Scientist: The starting design is an 89-residue minibinder against an ACT domain-containing protein from Opitutae.

Target: MPLVIQLLPGEFAIARLPADAAIPDWARSTVFSATTRTTDELSILCPAVQIPPAVKHEAGWRLFKLRGPFNFTETGILSSVLDPLAFSRISILAHSTFDTDYVLVKQAQVEDAVRTLRNAEHTVERLT

Starting binder: GVSRRELDRIAREIADLAEPFFEEYGEGYLARFYEKQLRNARSYADLAFRAEFILRRIEEIARRHGAPGLVRSEAYRRLAALARELARR

A model of the two together, with the target as the first chain:
């Protein structure tokens, strides 16, 4: 099932804070941000430039957006992206929202990811 | 070292063995994708990994469609043997 997939500009990172930490102001973004709190951690995915250097984080991620919206009854949407990437041994982070899914790939593998997704018959648009 | 020519020959054999499994079950787009990506393999280990991935997908098709004969077919056995051979090199 061919999708339109948009590579967003800029570098993203995932940060780890203690589970009981307040959500910091730097976690906000008008482009993309996600916060997930569990009993073990507060996890924050946002533009890398916003994260203070002292905060534990893993940077160097690029963000692909699946152009939605999709109905919750549709199956195989995310797997149609993840399976081709797995076949090519490209490491990912995935994040689902109400409307769609996002997939992150390390900067060094972005060109391989774009080629892989296009060979899987998806359209990949590079946003500026 | 690894010969680009030998890798291409093996990649084509893997793709040819795999194609009927996907074409017959409406997943011909996977056969085309695998063929393209097999040509990008850079080592016997890469080819082995990709062949194993394809074998697992064939098993999934067999389960989903109630067609256990697929994993007993000559083509499946040949592909499995090839994957094992590649993993040893």
């Amino acid at each position: 099932m061919p999708l339109v997939i948009q590579l967003l500009p800029g570098e993203f990172a995932i940060a780890r804070l203690p589970a009981d930490a307040a959500i910091p102001d730097w976690a906000r973004s008008t482009v993309f941000s996600a916060t997930t709190r569990t009993t073990d951690e507060l996890s924050i995915l946002c533009p890398a430039v916003q994260i203070p250097p002292a905060v534990k984080h893993e940077a160097g991620w690029r963000l692909f957006k699946l152009r939605g919206p999709f109905n919750f009854t549709e199956t195989g949407i995310l797997s149609s992206v993840l399976d081709p990437l797995a076949f090519s041994r490209i490491s990912i982070l995935a994040h689902s929202t109400f409307d769609t899914d996002y997939v992150l790939v390390k900067q060094a593998q972005v060109e391989d990811a774009v080629r892989t997704l296009r060979n899987a018959e998806h359209t990949v648009e590079r946003l500026t | 070292g690894v010969s680009r020519r030998e890798l291409d020959r093996i990649a084509r054999e893997i793709a040819d063995l795999a194609e009927p499994f996907f074409e017959e079950y409406g997943e011909g787009y996977l056969a085309r994708f695998y063929e393209k990506q097999l040509r990008n393999a850079r080592s016997y280990a890469d080819l082995a990994f990709r062949a194993e991935f394809i074998l697992r997908r064939i098993e999934e098709i067999a389960r989903r469609h109630g067609a256990p004969g697929l994993v007993r077919s000559e083509a499946y056995r040949r592909l499995a043997a090839l994957a094992r051979e590649l993993a040893r090199r």

How does it sit?

Colleague: The structures and binding effects here may be plausible, but all are predicted rather than measured. Binder helices 2 and 3 surround target Phe87 with Phe33, Tyr34, Gln37, Phe49, Arg50, Phe53 and Ile54. Binder Arg32 and Asp46 form salt bridges with target Glu121 and Arg89, respectively. Each variant is compared with the best design so far, the reference.

Scientist: Does K36L+F49E compromise recognition of the target?

Colleague: Yes, predicted recognition is severely compromised, and no reliable pose emerges. Binder Lys36 rests against target Asn119 in the reference, and binder Phe49 against target Phe87 and Arg89. Glutamate could suit the arginine, but burying its charge beside Phe87 may be costly.

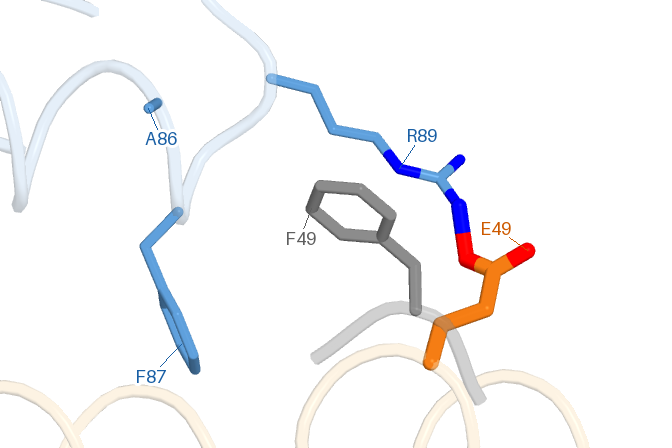
F49E near target Ala86, Phe87 and Arg89, with the old side chain gray, the new one orange and target residues blue. Each close-up shows one of several predicted models, with close polar atoms joined by dashes; the text goes by what most predictions agree on, which may be fewer bonds.

Scientist: Does binding rise after K36R+Y44L?

Colleague: No, it is predicted to fall. Binder Arg36 still touches target Asn119 and adds a hydrogen bond to its backbone, while position 44 in helix 3 makes no lasting target contact either way. The contacts don't explain the decline.

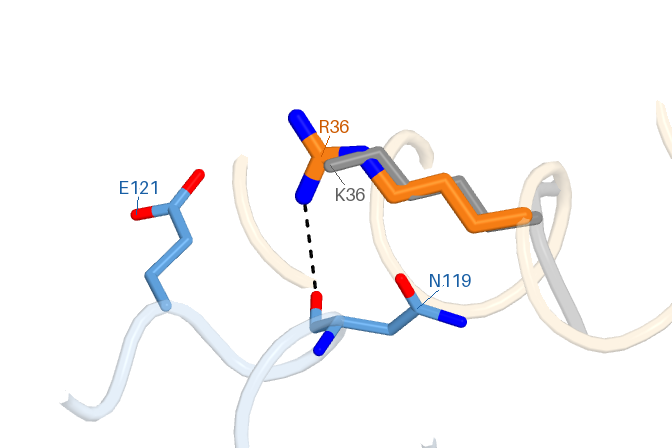
K36R near target Asn119 and Glu121.

Scientist: Summarise the binding consequence of N40E+F53V.

Colleague: Reduced binding, as modelled. Binder Asn40 only grazes the target, whereas Glu40 forms a salt bridge with target Arg115 and a hydrogen bond with Asn119. However, the smaller Val53 keeps target Phe87 but loses Ala86, and binder Gln37 loses its hydrogen bond to target Thr116. Those losses may outweigh the gains.

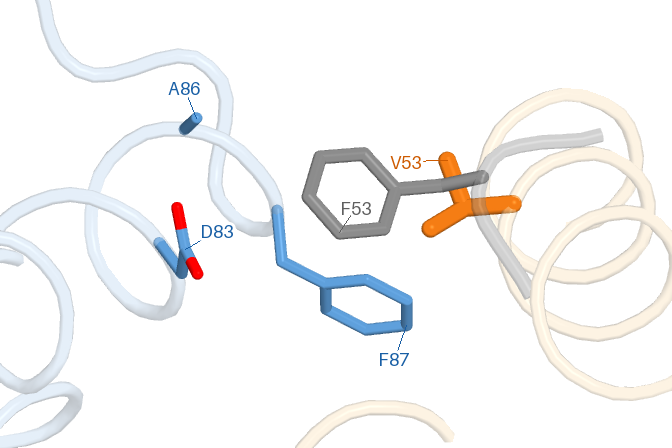
F53V near target Asp83, Ala86 and Phe87.

Scientist: Suppose we introduce F49M+R50G. What happens to binding?

Colleague: Predicted binding decreases sharply, with no dependable pose. Both original side chains lie against target Phe87. Methionine gives up a flat ring, and glycine removes a side chain and may loosen helix 3.

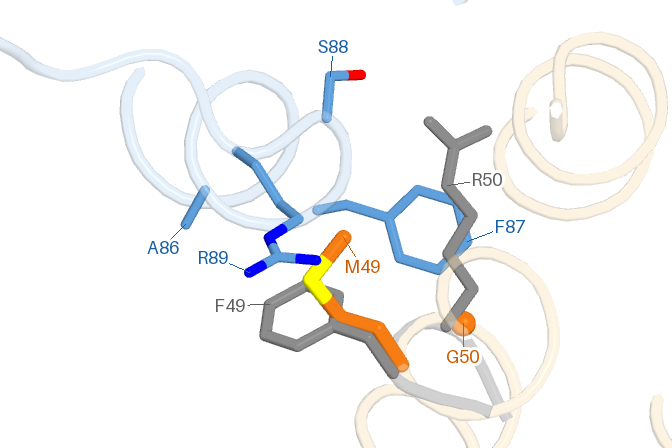
F49M+R50G laid onto the reference pose, near target Phe87 and Arg89.

Scientist: Is R32K+K36D an upgrade over the reference?

Colleague: No, it's a steep predicted downgrade, and the pose is uncertain. Lysine could in principle keep binder Arg32's salt bridge to target Glu121. Aspartate shortens the side chain touching target Asn119 and brings negative charge near Glu121, which may be unfavorable.

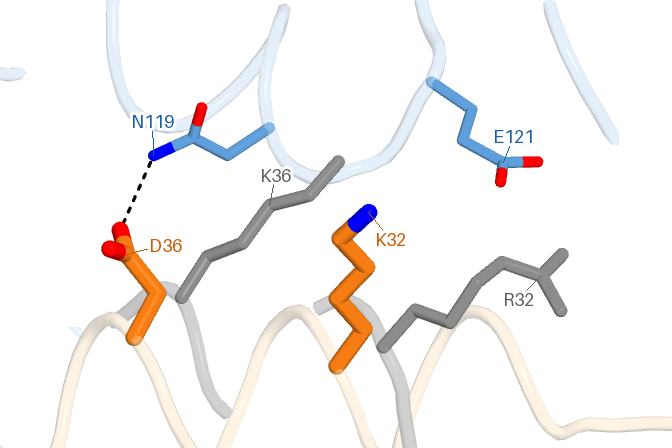
R32K+K36D near target Asn119 and Glu121.

Scientist: Does F49H+R50V compromise recognition?

Colleague: No, predicted recognition improves, making this the reference. Binder His49 keeps the contacts with target Phe87 and Arg89, and its polar ring allows a hydrogen bond to Phe87's backbone. Val50 still touches Phe87. The pose shifts, bringing binder Tyr29 onto target Met1 and Pro2, with a hydrogen bond to Met1's backbone. Binder Lys36 stops packing against target Asn119, and Gln37 loses its bonds to target Ser88 and Thr116. Neither substitution can be credited alone.

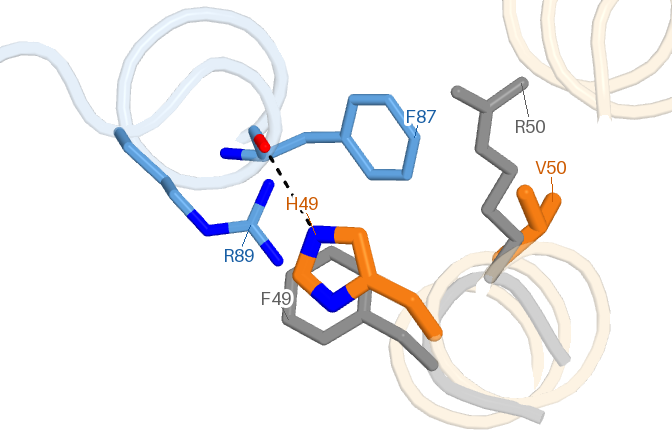
F49H+R50V near target Phe87 and Arg89, with the earlier binder laid onto the variant's pose.

Scientist: Does binding rise after L30I+Q37I?

Colleague: No, computed binding falls a long way, without a trustworthy pose. In the reference, binder Leu30 meets target Pro84 and binder Gln37 meets target Phe87. Isoleucine branches close to the backbone, which might hinder that fit or strain helix 2.

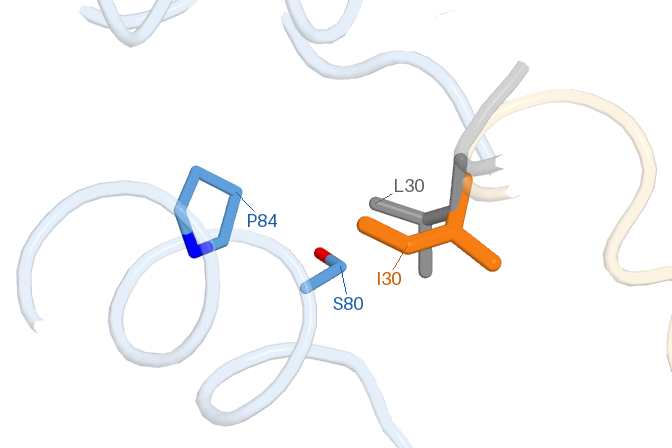
L30I near target Ser80 and Pro84.

Scientist: What is the binding consequence of H49F+R57Q?

Colleague: Greatly reduced binding is predicted, and the pose is unresolved. Phenylalanine cannot make binder His49's hydrogen bond. Neutral glutamine cannot reproduce binder Arg57's salt bridge to target Asp83, and may miss its hydrogen bond to target Ser79. Either loss could matter.

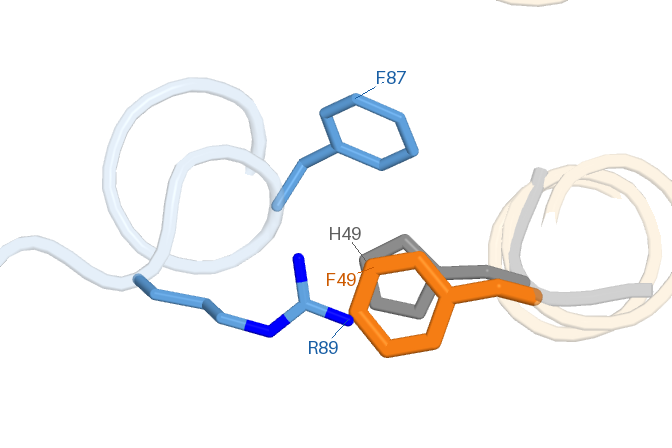
H49F laid onto the reference pose, near target Phe87 and Arg89.

Scientist: What happens to binding with F33W+F53T?

Colleague: It decreases heavily in the prediction, leaving no credible pose. Binder Phe33 nestles among target Pro84, Phe87, Thr116, Asn119 and Ala120, where tryptophan may be too bulky. Threonine at 53, like valine earlier, offers less surface to cover target Ala86 and Phe87.

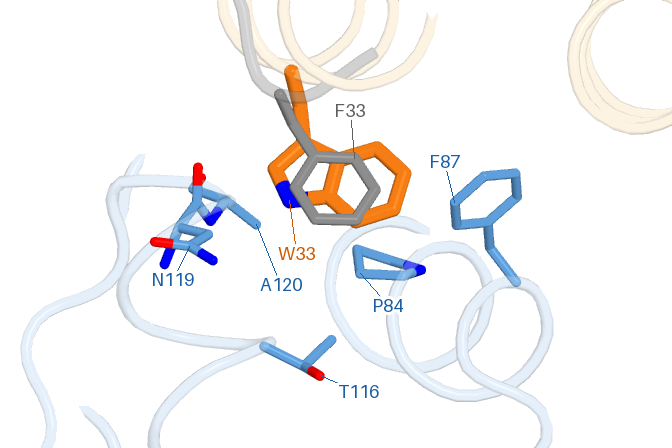
F33W among target Pro84, Phe87, Thr116, Asn119 and Ala120.

Scientist: Is K36D+Q37Y an upgrade?

Colleague: No, it's a major computed downgrade, with no settled pose. Binder Lys36 now hydrogen-bonds to target Asn119's backbone, a donor role aspartate's side chain cannot fill. Tyrosine at 37 might also crowd target Phe87.

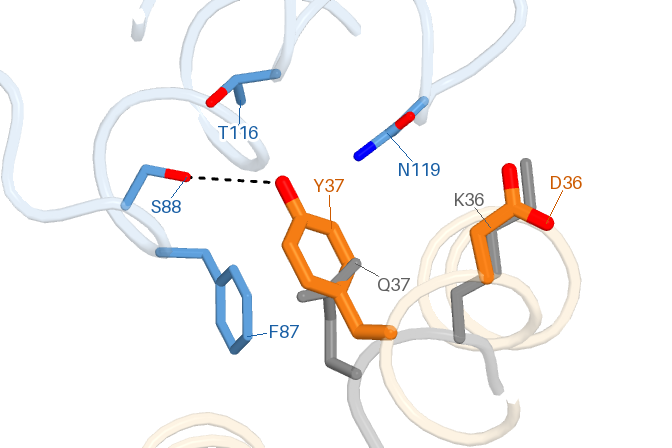
K36D+Q37Y near target Phe87, Ser88, Thr116 and Asn119.

Scientist: Does V50S+R64W compromise recognition?

Colleague: No, modelled recognition improves, and both substitutions enter the reference. Binder Ser50 still touches target Phe87 despite its small size. Trp64, like the arginine before it in helix 3, lies against target loop residues Thr75 and Gly76. Its broad ring may cover them better, but the contacts show no clear gain, and binder Glu60 loses a hydrogen bond to target Ser79.

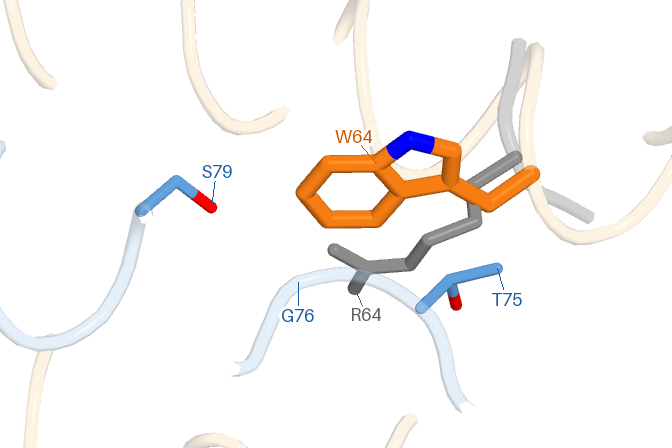
R64W near target Thr75, Gly76 and Ser79.

Scientist: Does binding rise after Y29N+H49E?

Colleague: No, it is expected to fall steeply, and the binder cannot be placed reliably. Binder Tyr29 spans target Met1, Pro2, Ser80 and Glu121, probably too much surface for asparagine. Glutamate replaces His49's ring and hydrogen-bond donor with negative charge beside target Phe87.

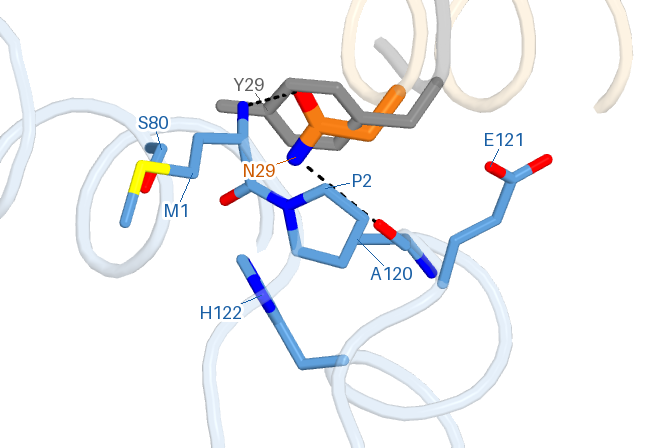
Y29N near target Met1, Pro2, Ser80 and Glu121.

Scientist: Summarise the effect of Y34W+E60R on binding.

Colleague: Much weaker predicted binding, with the pose in doubt. Binder Glu60 sits near the like-charged target Asp83, so arginine looks attractive, but it might compete with binder Arg57 there. Alternatively, tryptophan may not fit where binder Tyr34 meets target Phe87.

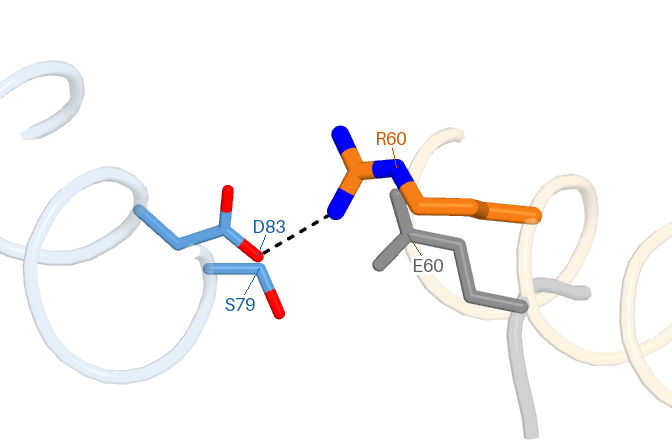
E60R near target Ser79 and Asp83.

Scientist: Suppose we introduce L30D+Q37L. What happens?

Colleague: Predicted binding decreases greatly, and no convincing pose appears. Aspartate puts charge where binder Leu30 covers the nonpolar ring of target Pro84. Leucine at 37 might seem suited to target Phe87, but any benefit fails to rescue the pair.

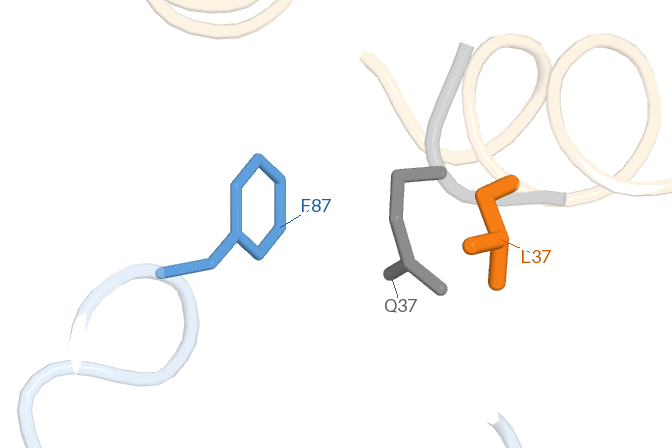
Q37L laid onto the reference pose, near target Phe87.

Scientist: Is D16E+Q37K an upgrade over the reference?

Colleague: Yes, it's a predicted upgrade, and both are carried forward. Binder Lys37 lies against target Phe87 as glutamine did, perhaps using its long carbon chain while leaving the charge exposed. Position 16 has no persistent target contact before or after, though glutamate may stabilize helix 1. The contacts leave the gain unexplained.

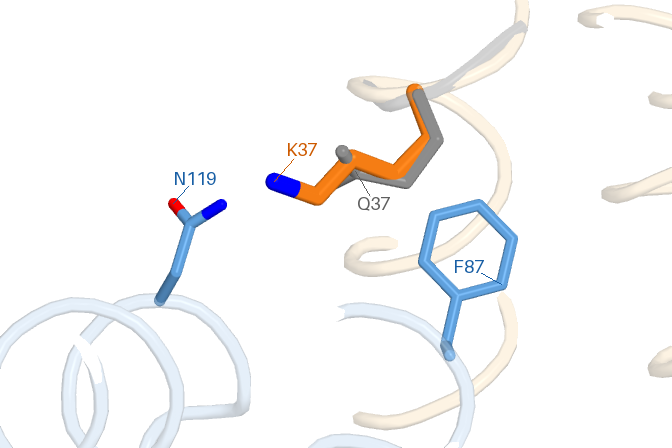
Q37K near target Phe87 and Asn119.

Scientist: Does K37Q+H49Y compromise recognition?

Colleague: Yes, predicted recognition is badly compromised. Binder Gln37 still touches target Phe87, and Tyr49 keeps histidine's contacts, including the backbone hydrogen bond. Elsewhere, binder Arg57 gains packing against target Asp83, but Tyr29 loses target Pro2 and Glu121, and Trp64 loses target Gly76. Since an earlier reference tolerates Gln37, I suspect the larger ring at 49 disturbs the fit.

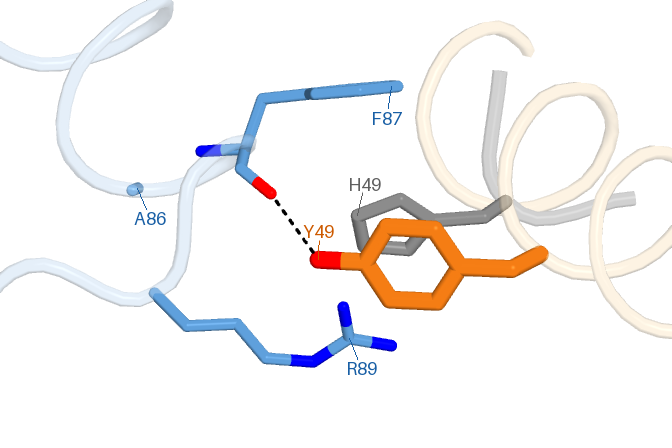
H49Y near target Ala86, Phe87 and Arg89.

Scientist: Does binding rise after H49L+W64N?

Colleague: No, computed binding falls substantially. Binder Leu49 still touches target Phe87 but loses the backbone hydrogen bond and the Arg89 contact. Asn64 touches and hydrogen-bonds to target Thr75 but misses Gly76. Binder Glu60 regains its bond to target Ser79, yet these polar gains apparently cannot compensate.

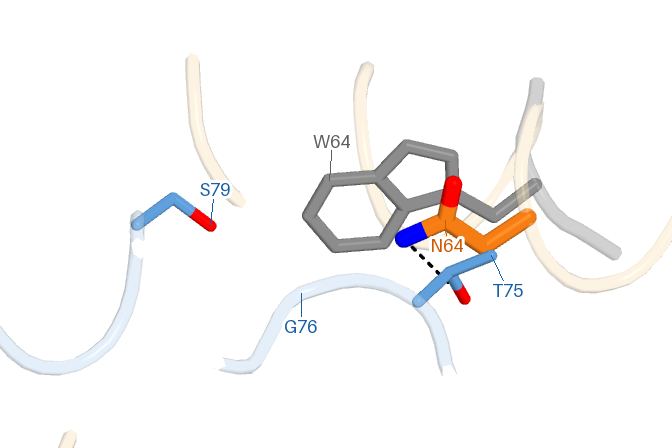
W64N near target Thr75, Gly76 and Ser79.

Scientist: What is the binding consequence of L30Q+R57E?

Colleague: Sharply reduced binding in the model, without a secure pose. Glutamine makes the binder's contact with target Pro84 more polar. Glutamate replaces Arg57's attraction to target Asp83 with likely repulsion, beside the already negative binder Glu60.

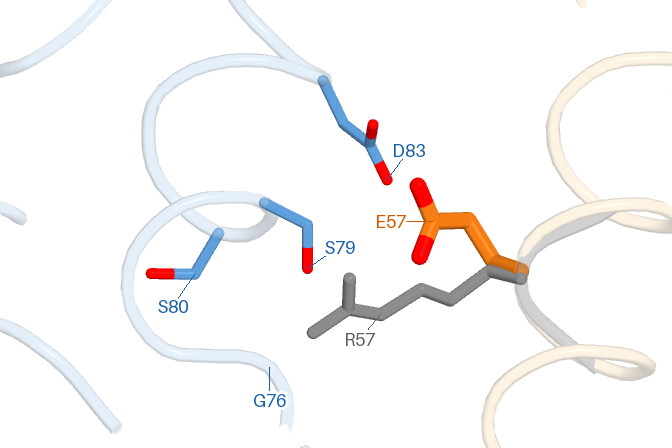
R57E laid onto the reference pose, near target Ser79 and Asp83.

Scientist: Which design is best overall?

Colleague: The one carrying D16E+Q37K+F49H+R50S+R64W relative to the start. Its predicted binding is far better, and its interface is modelled with confidence.

Final binder: GVSRRELDRIAREIAELAEPFFEEYGEGYLARFYEKKLRNARSYADLAHSAEFILRRIEEIARWHGAPGLVRSEAYRRLAALARELARR

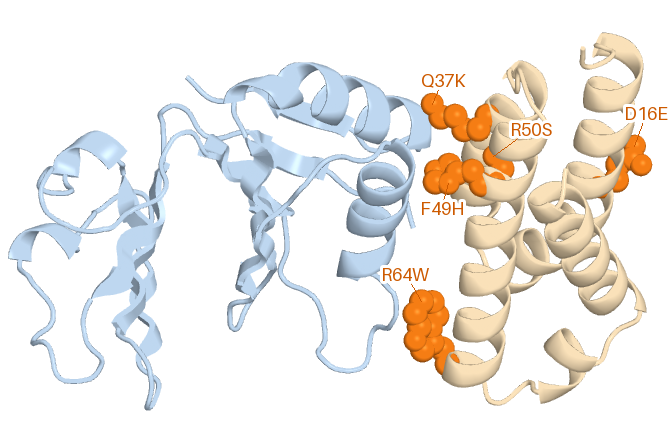
The final complex, with the target pale blue, the binder pale orange and side chains that differ from the start as orange spheres.

Scientist: So what does this target want from a binder?

Colleague: The predictions favor a close-fitting enclosure around target Phe87: binder Phe33, Tyr34 and Phe53 as aromatic walls, Lys37 alongside, and room for a small residue such as Ser50. At 49 they favor histidine, a compact ring that also bonds to the target backbone. Around that center, they favor binder Leu30 on target Pro84, Tyr29 on the target's N-terminus and Trp64 on its Thr75 and Gly76 loop. Positive binder side chains suit the edges, with Arg32 at target Glu121, Lys36 at Asn119's backbone and Arg57 at Asp83.

Because the substitutions come in pairs, individual preferences remain inferences. Still, the predictions argue against acidic residues at binder positions 30, 36, 49 and 57, larger rings at 33 and 34, smaller side chains at 29, 53 and 64, and isoleucine, leucine or tyrosine at 37. They also argue against giving up close packing for an extra hydrogen bond.